Client: How does a binder grip a helical surface where leucine, isoleucine and phenylalanine lie among glutamates and polar amides? It has to bury the greasy groups without leaving the polar ones short of partners. My target is a pectinesterase inhibitor domain-containing protein from Mesangiospermae.

Target sequence: MSANASLEELGVIAVELALSNATYINWYISNKLLQEKGFDPYAKACLKDCHELYSDAIPELKDVLDDFKDKDYYKANIELSAAMEASTTCEDGYKERKGEVSPLAKEDNNFFQLCAIALAFTNMLH

Starting minibinder, 86 residues: MTLEELIELYRQGNKEEAAKEAFKELKELRKNPDKSIEELEEILLLVFFLYILVIVIVENEEDKQEFLTELREIFLDTAEKIKEKQ

Predicted complex (target, then binder):
């Protein structure tokens, strides 16, 4: 197996795990976090924003997997960058108000890092 | 174990075993002080694979960050050695 073939497969694994995490986070927000009664109105608004962000990221990551199959690493790079913003934008909402603690900090960080390494792969594969 | 075999372990659902064997292979490869470009590239691929696996396997955040920091250091060291040979 060539180094580029191995790197492509690792990139696919990273994107698959990012997609799995986004899918889980989206489900977790809608089925667990938004059903809880303990969040103040600001925190609930942040959760709804995060849910929408991850809902948009899911089809973007599916498109990235298709781009890897087509070896279109330039397009994959652009789509990964867009999907990656779901985690940072979600966290930024919580940071804008003093005293708010993100219930998704670990999940957003894991998603961010998987996307970042997949993004690095697209740069190495171009 | 080759990276292909390690990825197959991962695909079979044996993520923790794949990570353990990948760390073992990484340590063995790094013992040789005069590595070929091919060996250095193999180290980079193992580092990438382990980085991905550590993110999803290690639940304790402090332990996770310790592993990721070590992997980043190995990556930077290895990338510099590859650049020196080019």
């Amino acid at each position: 197996m060539s180094a580029n073939a191995s790197l492509e497969e690792l990139g696919v694994i990273a994107v698959e795990l990012a997609l799995s995490n986004a899918t889980y986070i989206n489900w977790y927000i809608s089925n667990k976090l938004l059903q809880e009664k303990g969040f103040d109105p600001y925190a609930k608004a942040c959760l709804k924003d995060c849910h929408e962000l991850y809902s948009d990221a899911i089809p973007e990551l599916k498109d990235v997997l298709d781009d890897f199959k087509d070896k279109d690493y330039y397009k994959a790079n652009i789509e990964l960058s867009a999907a990656m913003e779901a985690s940072t934008t979600c966290e930024d909402g919580y940071k804008e108000r003093k005293g708010e603690v993100s219930p998704l900090a670990k999940e957003d960080n894991n998603f961010f890092q998987l996307c970042a390494i997949a993004l690095a792969f697209t740069n190495m594969l171009h | 174990m080759t990276l292909e075999e390690l990825i197959e372990l991962y695909r079979q659902g044996n993520k923790e075993e794949a990570a353990k064997e990948a760390f073992k292979e990484l340590k063995e490869l790094r013992k040789n002080p005069d590595k070929s470009i091919e060996e250095l590239e193999e180290i980079l691929l193992l580092v990438f694979f382990l980085y991905i696996l550590v993110i999803v396997i290690v639940e304790n955040e402090e332990d996770k960050q310790e592993f990721l920091t070590e992997l980043r250091e190995i990556f930077l060291d290895t990338a510099e050695k590859i650049k020196e040979k080019q």

Consultant: Every structure and outcome here is a computed prediction, with no assay behind it. The binder starts with helices 1 and 3 against the target and a hydrogen bond from helix 4. Each trial makes replacements in the best binder so far, the incumbent.

Client: The first trial is L45F, F48Y and I55L, on helix 3. Leu45 touches target Ser6 and Leu7; Phe48, target Leu7, Phe121 and Met124; Ile55, target Asn110, Gln113 and Leu114.

Consultant: The modelled interaction gets weaker, so the starting design stays. Phe45 trades target Ser6 for Ala3, Tyr48 loses target Leu7, and Leu55 loses target Asn110. The new shapes probably fit less closely, though none can be blamed alone.

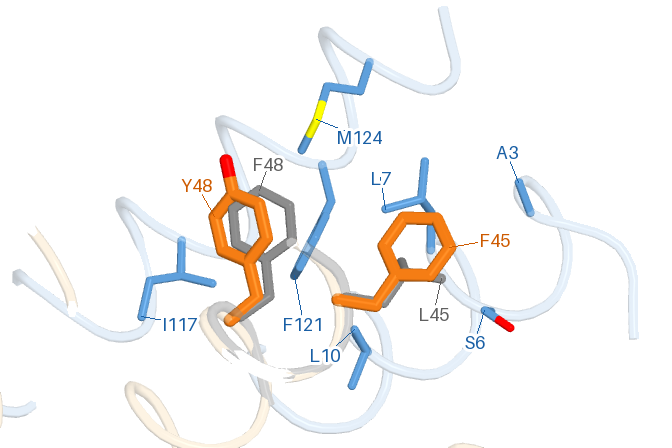
F48Y and L45F near target Ala3, Ser6, Leu7, Phe121 and Met124, with old side chains gray, new ones orange and target residues blue. Throughout, dashed lines are the polar contacts of just the one model drawn; only those that persist from model to model count as bonds in the text.

Client: What about L3F, F23Y and L68K? Leu3 on helix 1 grazes target Ser6, Leu68 on helix 4 grazes target Gln113, and Phe23 on helix 2 has no lasting contact.

Consultant: Predicted binding is improved, and all three enter the incumbent. Phe3 rests on target Ser6 and Leu10, Lys68 hydrogen-bonds to target Gln113, and Tyr23 remains uninvolved. Binder Glu4 also gains a hydrogen bond to the backbone of target Met1. The larger ring and new polar pairings plausibly both help.

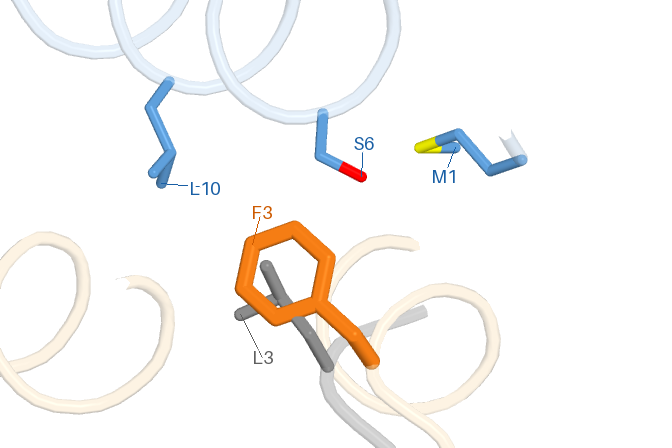
L3F beside target Met1, Ser6 and Leu10.

Client: Next come I55T, E61G and K64E. Ile55 meets target Asn110, Gln113 and Leu114. On helix 4, Glu61 brushes target Lys106 and Lys64 hydrogen-bonds to target Asn110.

Consultant: This comes out behind in the prediction. Thr55 keeps only target Leu114, while Gly61 and Glu64 make no persistent contact. Less hydrophobic bulk and the loss of lysine's hydrogen-bond donor are likely costs.

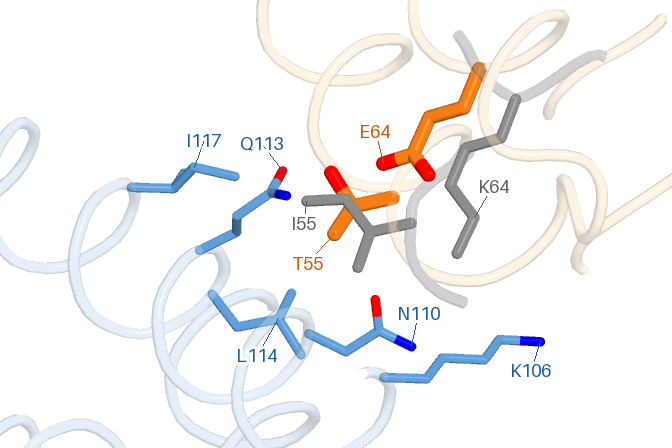
I55T and K64E near target Lys106, Asn110, Gln113 and Leu114.

Client: And E4G, R11S and F48Q? On helix 1, Glu4 bonds to target Met1, and Arg11 forms salt bridges with target Glu9 and Glu16. Phe48 lies against target Leu7, Leu10, Phe121 and Met124.

Consultant: Predicted binding is greatly reduced, and the binder cannot be placed reliably. Stripping polar links while putting an amide into a hydrophobic patch may remove too much at once.

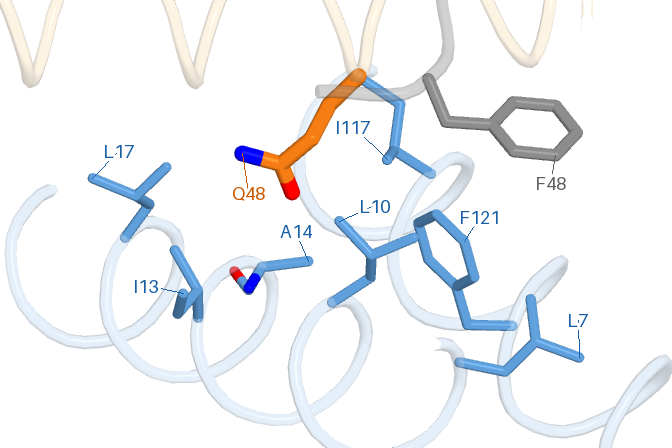
F48Q with target Leu7, Leu10, Ile117 and Phe121.

Client: R11M and K68R change the residues that pair with target Glu9 and Glu16 and with target Gln113, respectively. What happens?

Consultant: The pair is predicted to be severely damaging, with no trustworthy arrangement of the complex. Methionine is long but uncharged, so I suspect the missing salt bridges, although Arg68 may contribute.

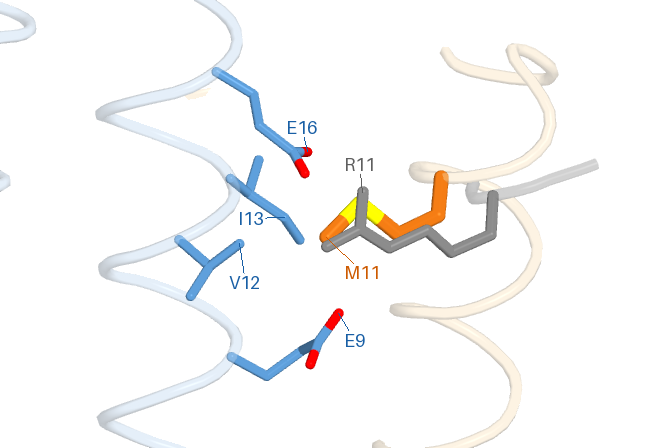
R11M, laid onto the earlier design's pose, near target Glu9, Val12, Ile13 and Glu16.

Client: How do Y10L and F48Y fare? Tyr10 on helix 1 touches target Ile13, and Phe48 covers target Leu7, Leu10, Phe121 and Met124.

Consultant: They are far inferior by the score. Both new residues keep those partners, though binder Glu4 loses its hydrogen bond, so the contacts explain little. Tyrosine's hydroxyl may be costly to bury at position 48, which would also fit the first trial.

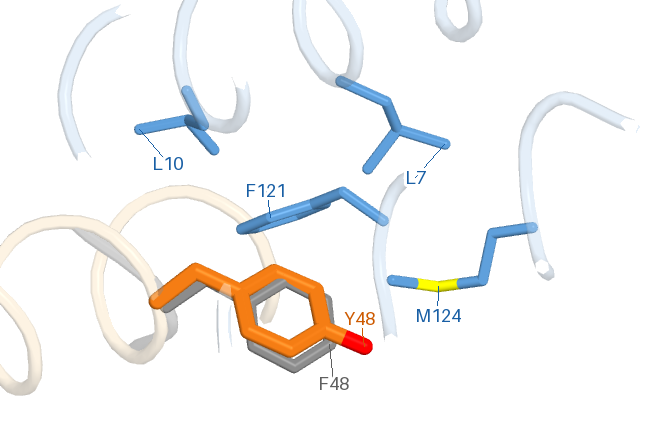
F48Y among target Leu7, Leu10, Phe121 and Met124.

Client: Take Y51N and V56L, on helix 3. Tyr51 leans on target Ile117, and Val56 on target Leu17 and Leu114.

Consultant: The modelled interaction gets much weaker. Asn51 hardly reaches target Ile117, Leu56 keeps only target Leu17, and binder Phe48 and Ile52 lose target Leu10 and Ala14, respectively. Asparagine probably offers too little nonpolar surface, and the larger leucine may shift the helix.

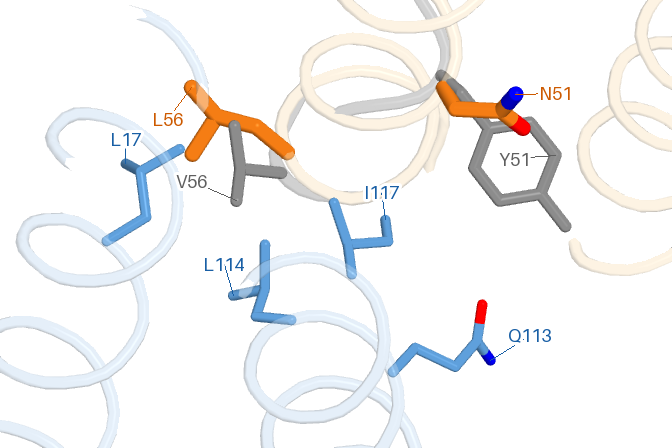
V56L and Y51N near target Leu17, Gln113, Leu114 and Ile117.

Client: What of I7V and I55M? Ile7 on helix 1 touches target Glu9, and Ile55 sits against target Asn110, Gln113 and Leu114.

Consultant: That variant falls far behind in the prediction. Both positions retain their partners, but binder Phe48, Ile52 and Val56 lose target Leu10, Ala14 and Leu114, respectively. Perhaps the longer methionine unsettles packing along helix 3.

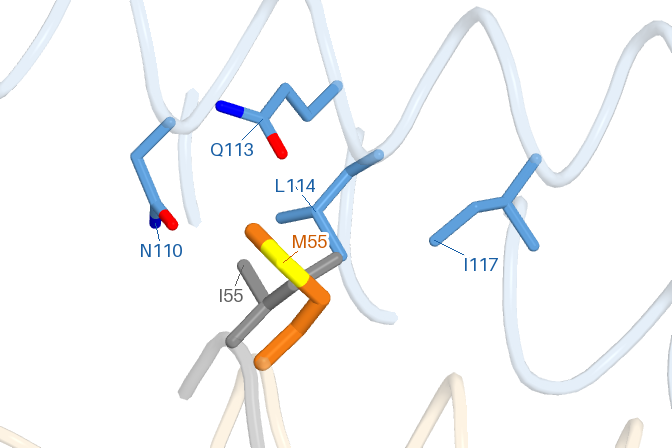
I55M beside target Asn110, Gln113, Leu114 and Ile117.

Client: Then E4Y and Y10V, where Glu4 hydrogen-bonds to target Met1 and Tyr10 contacts target Ile13?

Consultant: Predicted binding is sharply reduced. Tyr4 only skims target Met1 and Glu9, without the hydrogen bond, while Val10 touches target Ile13 and Leu17. That added contact apparently cannot make up for losing the carboxylate, the ring at position 10, or both.

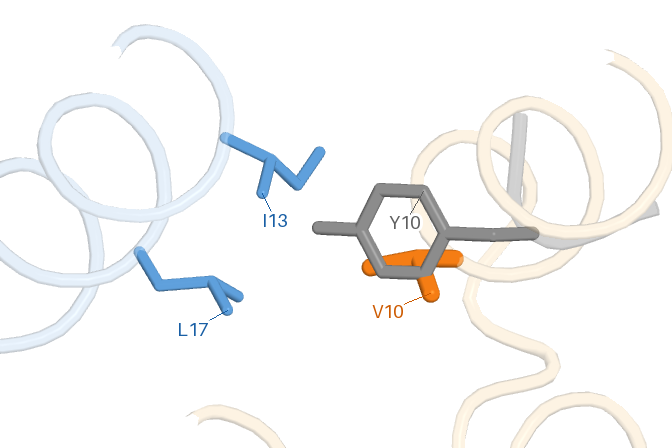
Y10V beside target Ile13 and Leu17.

Client: Consider I7R, Y10E and K15R. Ile7 meets target Glu9, Tyr10 meets target Ile13, and Lys15 on helix 2 just reaches target Leu17.

Consultant: These are predicted to be very damaging, leaving no dependable pose. Arginine might seem a match for target Glu9, but charges at binder positions 7 and 10 would also border hydrophobic side chains, where shedding water is probably expensive.

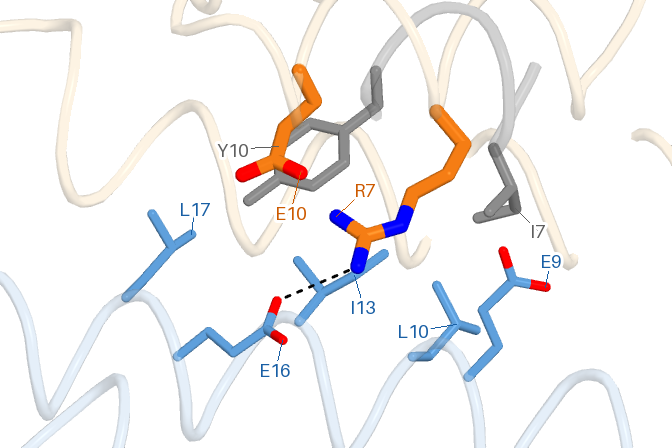
I7R and Y10E near target Glu9, Leu10, Ile13, Glu16 and Leu17.

Client: How about F3Y, I7Q and Y51F? Phe3 covers target Ser6 and Leu10, Ile7 touches target Glu9, and Tyr51 touches target Ile117.

Consultant: The design is much inferior by the score, and its placement is uncertain. Added polarity on helix 1 could be responsible, but removal of the hydroxyl at position 51 cannot be judged separately.

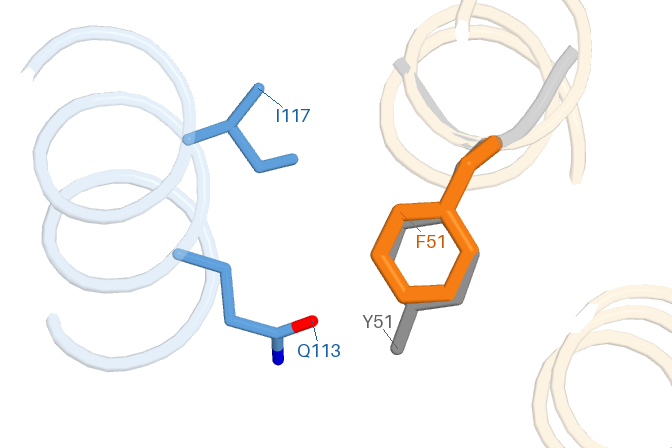
Y51F, laid onto the earlier design's pose, beside target Gln113 and Ile117.

Client: Now I7V and L9I, both on helix 1. Ile7 contacts target Glu9, while binder Leu9 has no regular target partner.

Consultant: The modelled interaction gets stronger, making this the incumbent. Val7 touches target Glu9 and Ile13, and Ile9 stays out of contact. Binder Tyr10 gains target Leu17 and binder Phe49 gains target Ile13, although binder Phe48 loses target Leu7. Helix 1 may settle more snugly. Since I7V also accompanied I55M, that earlier loss now points toward methionine, unless L9I is what makes the difference.

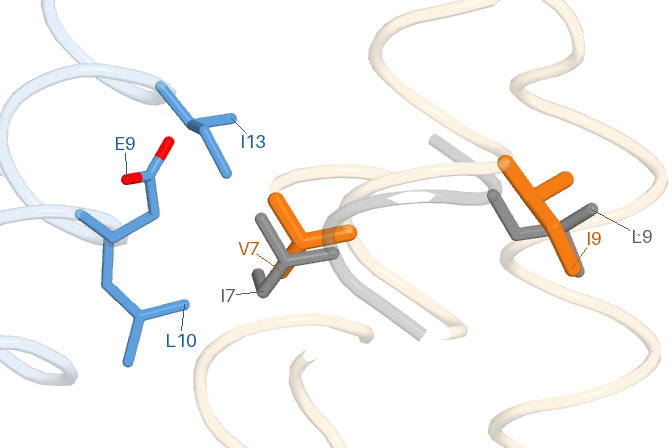
I7V and L9I with target Glu9, Leu10 and Ile13.

Client: What do K27M and L76A do? Neither Lys27 on helix 2 nor Leu76 on helix 4 consistently meets the target.

Consultant: Predicted binding is essentially unchanged, and the incumbent stays. The new residues also lie away from the interface, which probably explains it.

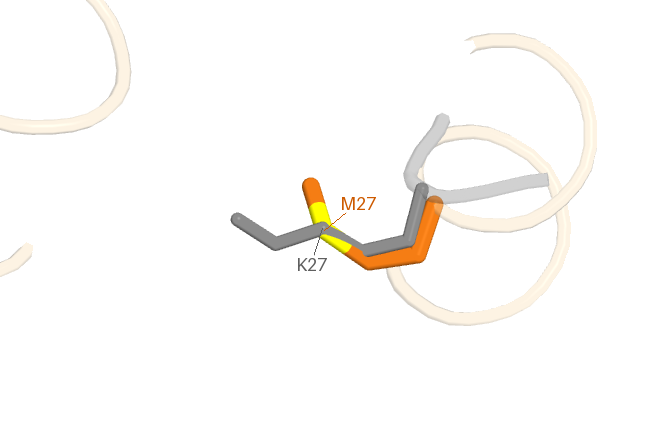
K27M, with no target residue close enough to draw.

Client: And E4D with V7P? Glu4 bonds to the backbone of target Met1, and Val7 rests on target Glu9 and Ile13.

Consultant: They come out far behind in the prediction, with no credible docking geometry. Proline lacks a backbone hydrogen-bond donor and may distort helix 1, while aspartate may be too short to reach target Met1.

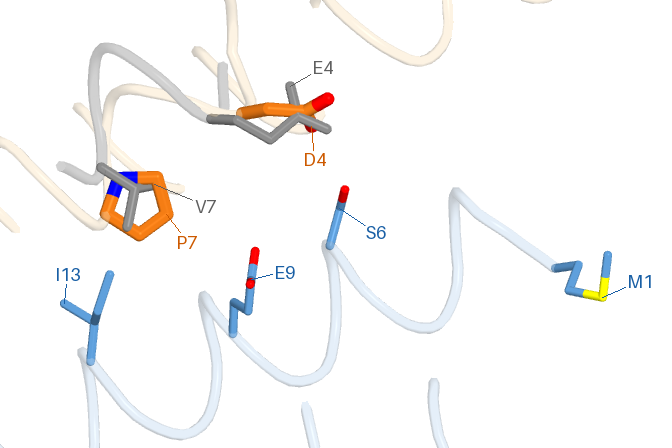
V7P and E4D near target Met1, Ser6, Glu9 and Ile13.

Client: Another trial combines Y10L, R11A and K68S. Tyr10 covers target Ile13 and Leu17, Arg11 pairs with target Glu9 and Glu16, and Lys68 bonds to target Gln113.

Consultant: The modelled interaction becomes far weaker, and no reliable pose emerges. All three side chains shrink, which likely removes support from both helix 1 and helix 4.

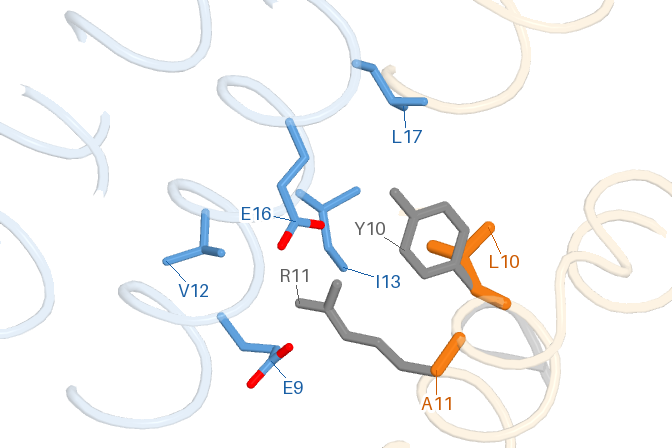
R11A and Y10L, laid onto the earlier design's pose, near target Glu9, Ile13, Glu16 and Leu17.

Client: What follows from L45H and N60D? Leu45 touches target Ser6, and Asn60, in a binder loop, has no stable contact.

Consultant: They are predicted to be tolerated, with no clear gain, and are not kept. His45 still meets target Ser6, and Asp60 remains uninvolved. A small polar partner can presumably accept either leucine or histidine.

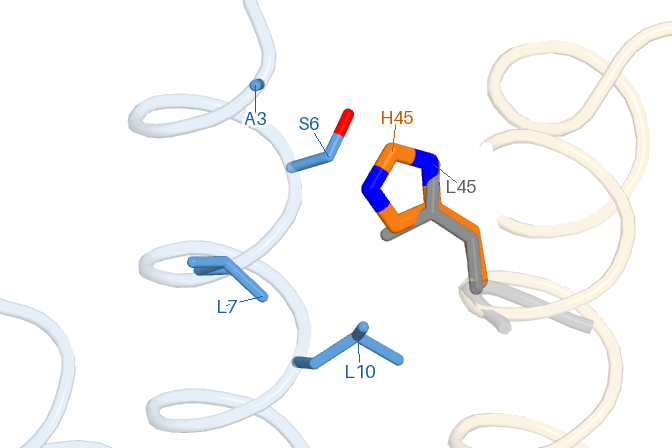
L45H near target Ala3, Ser6, Leu7 and Leu10.

Client: How about V7I and F48L? Val7 contacts target Glu9 and Ile13, and Phe48 now contacts target Leu10 and Phe121.

Consultant: Predicted binding is reduced. Ile7 keeps both partners, while Leu48 retains only target Phe121, which binder Ile52 now also touches. Leucine may span this patch less well than a ring, though undoing I7V could matter too.

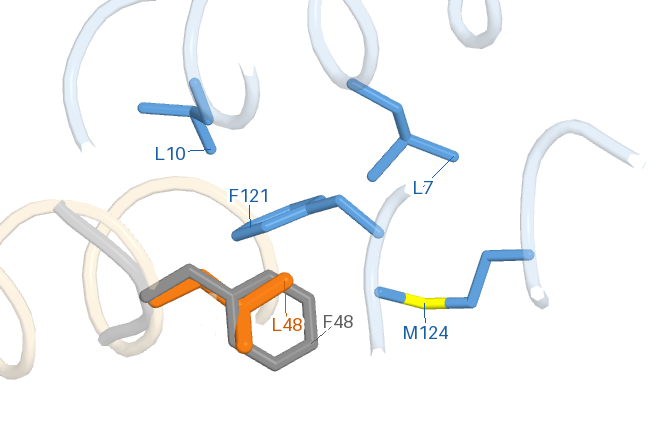
F48L among target Leu7, Leu10, Phe121 and Met124.

Client: And L53H with K64Q? Leu53 on helix 3 lightly touches target Leu17, and Lys64 hydrogen-bonds to target Asn110.

Consultant: The combination is predicted to be highly damaging, and the complex is too uncertain to assign contacts. Histidine may disturb hydrophobic packing around helix 3, or the shorter glutamine may miss target Asn110.

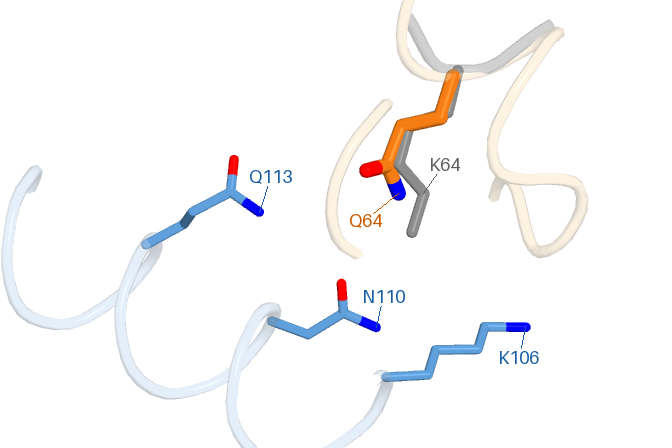
K64Q, laid onto the earlier design's pose, near target Lys106, Asn110 and Gln113.

Client: Which design is best overall?

Consultant: The incumbent carrying L3F, I7V, L9I, F23Y and L68K. It comes out ahead of the start in the prediction, with a confidently modelled interface.

Final sequence: MTFEELVEIYRQGNKEEAAKEAYKELKELRKNPDKSIEELEEILLLVFFLYILVIVIVENEEDKQEFKTELREIFLDTAEKIKEKQ

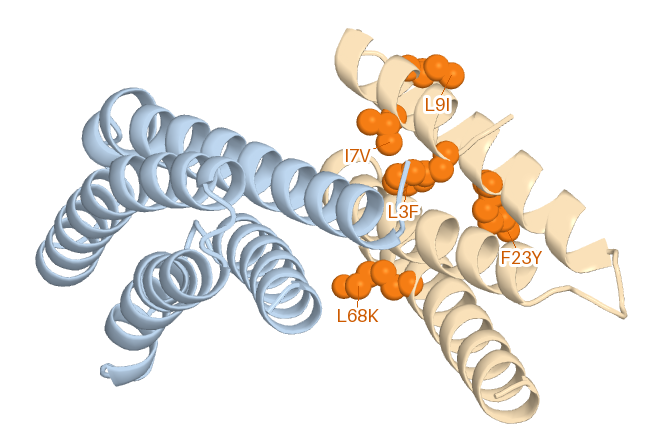
The whole final complex, with the target pale blue, the binder pale orange and side chains that differ from the start as orange spheres.

Client: So what does this target want from a binder?

Consultant: The predictions favor a closely fitted hydrophobic center with polar links around it, though grouped replacements leave individual preferences as inferences. On helix 1, that means aromatic Phe3 over target Leu10, compact Val7 against target Ile13, and Tyr10 across target Ile13 and Leu17. On helix 3, it means a nonpolar ring at position 48 for target Leu10 and Phe121, aromatic Tyr51 for target Ile117, and beta-branched Ile55 and Val56 for target Leu114. Binder Phe49 and Ile52 complete this center but are never varied.

Around it, the predictions favor Glu4 to reach the backbone of target Met1, positive Arg11 for target Glu9 and Glu16, and long donors, Lys64 and Lys68, for target Asn110 and Gln113. Binder positions 27, 45, 60 and 76 show some latitude. They disfavor designs that remove the charge at position 11, put polar residues or proline at 7, give up the ring at 10, or reshape 48 and 55, even with replacements that look conservative.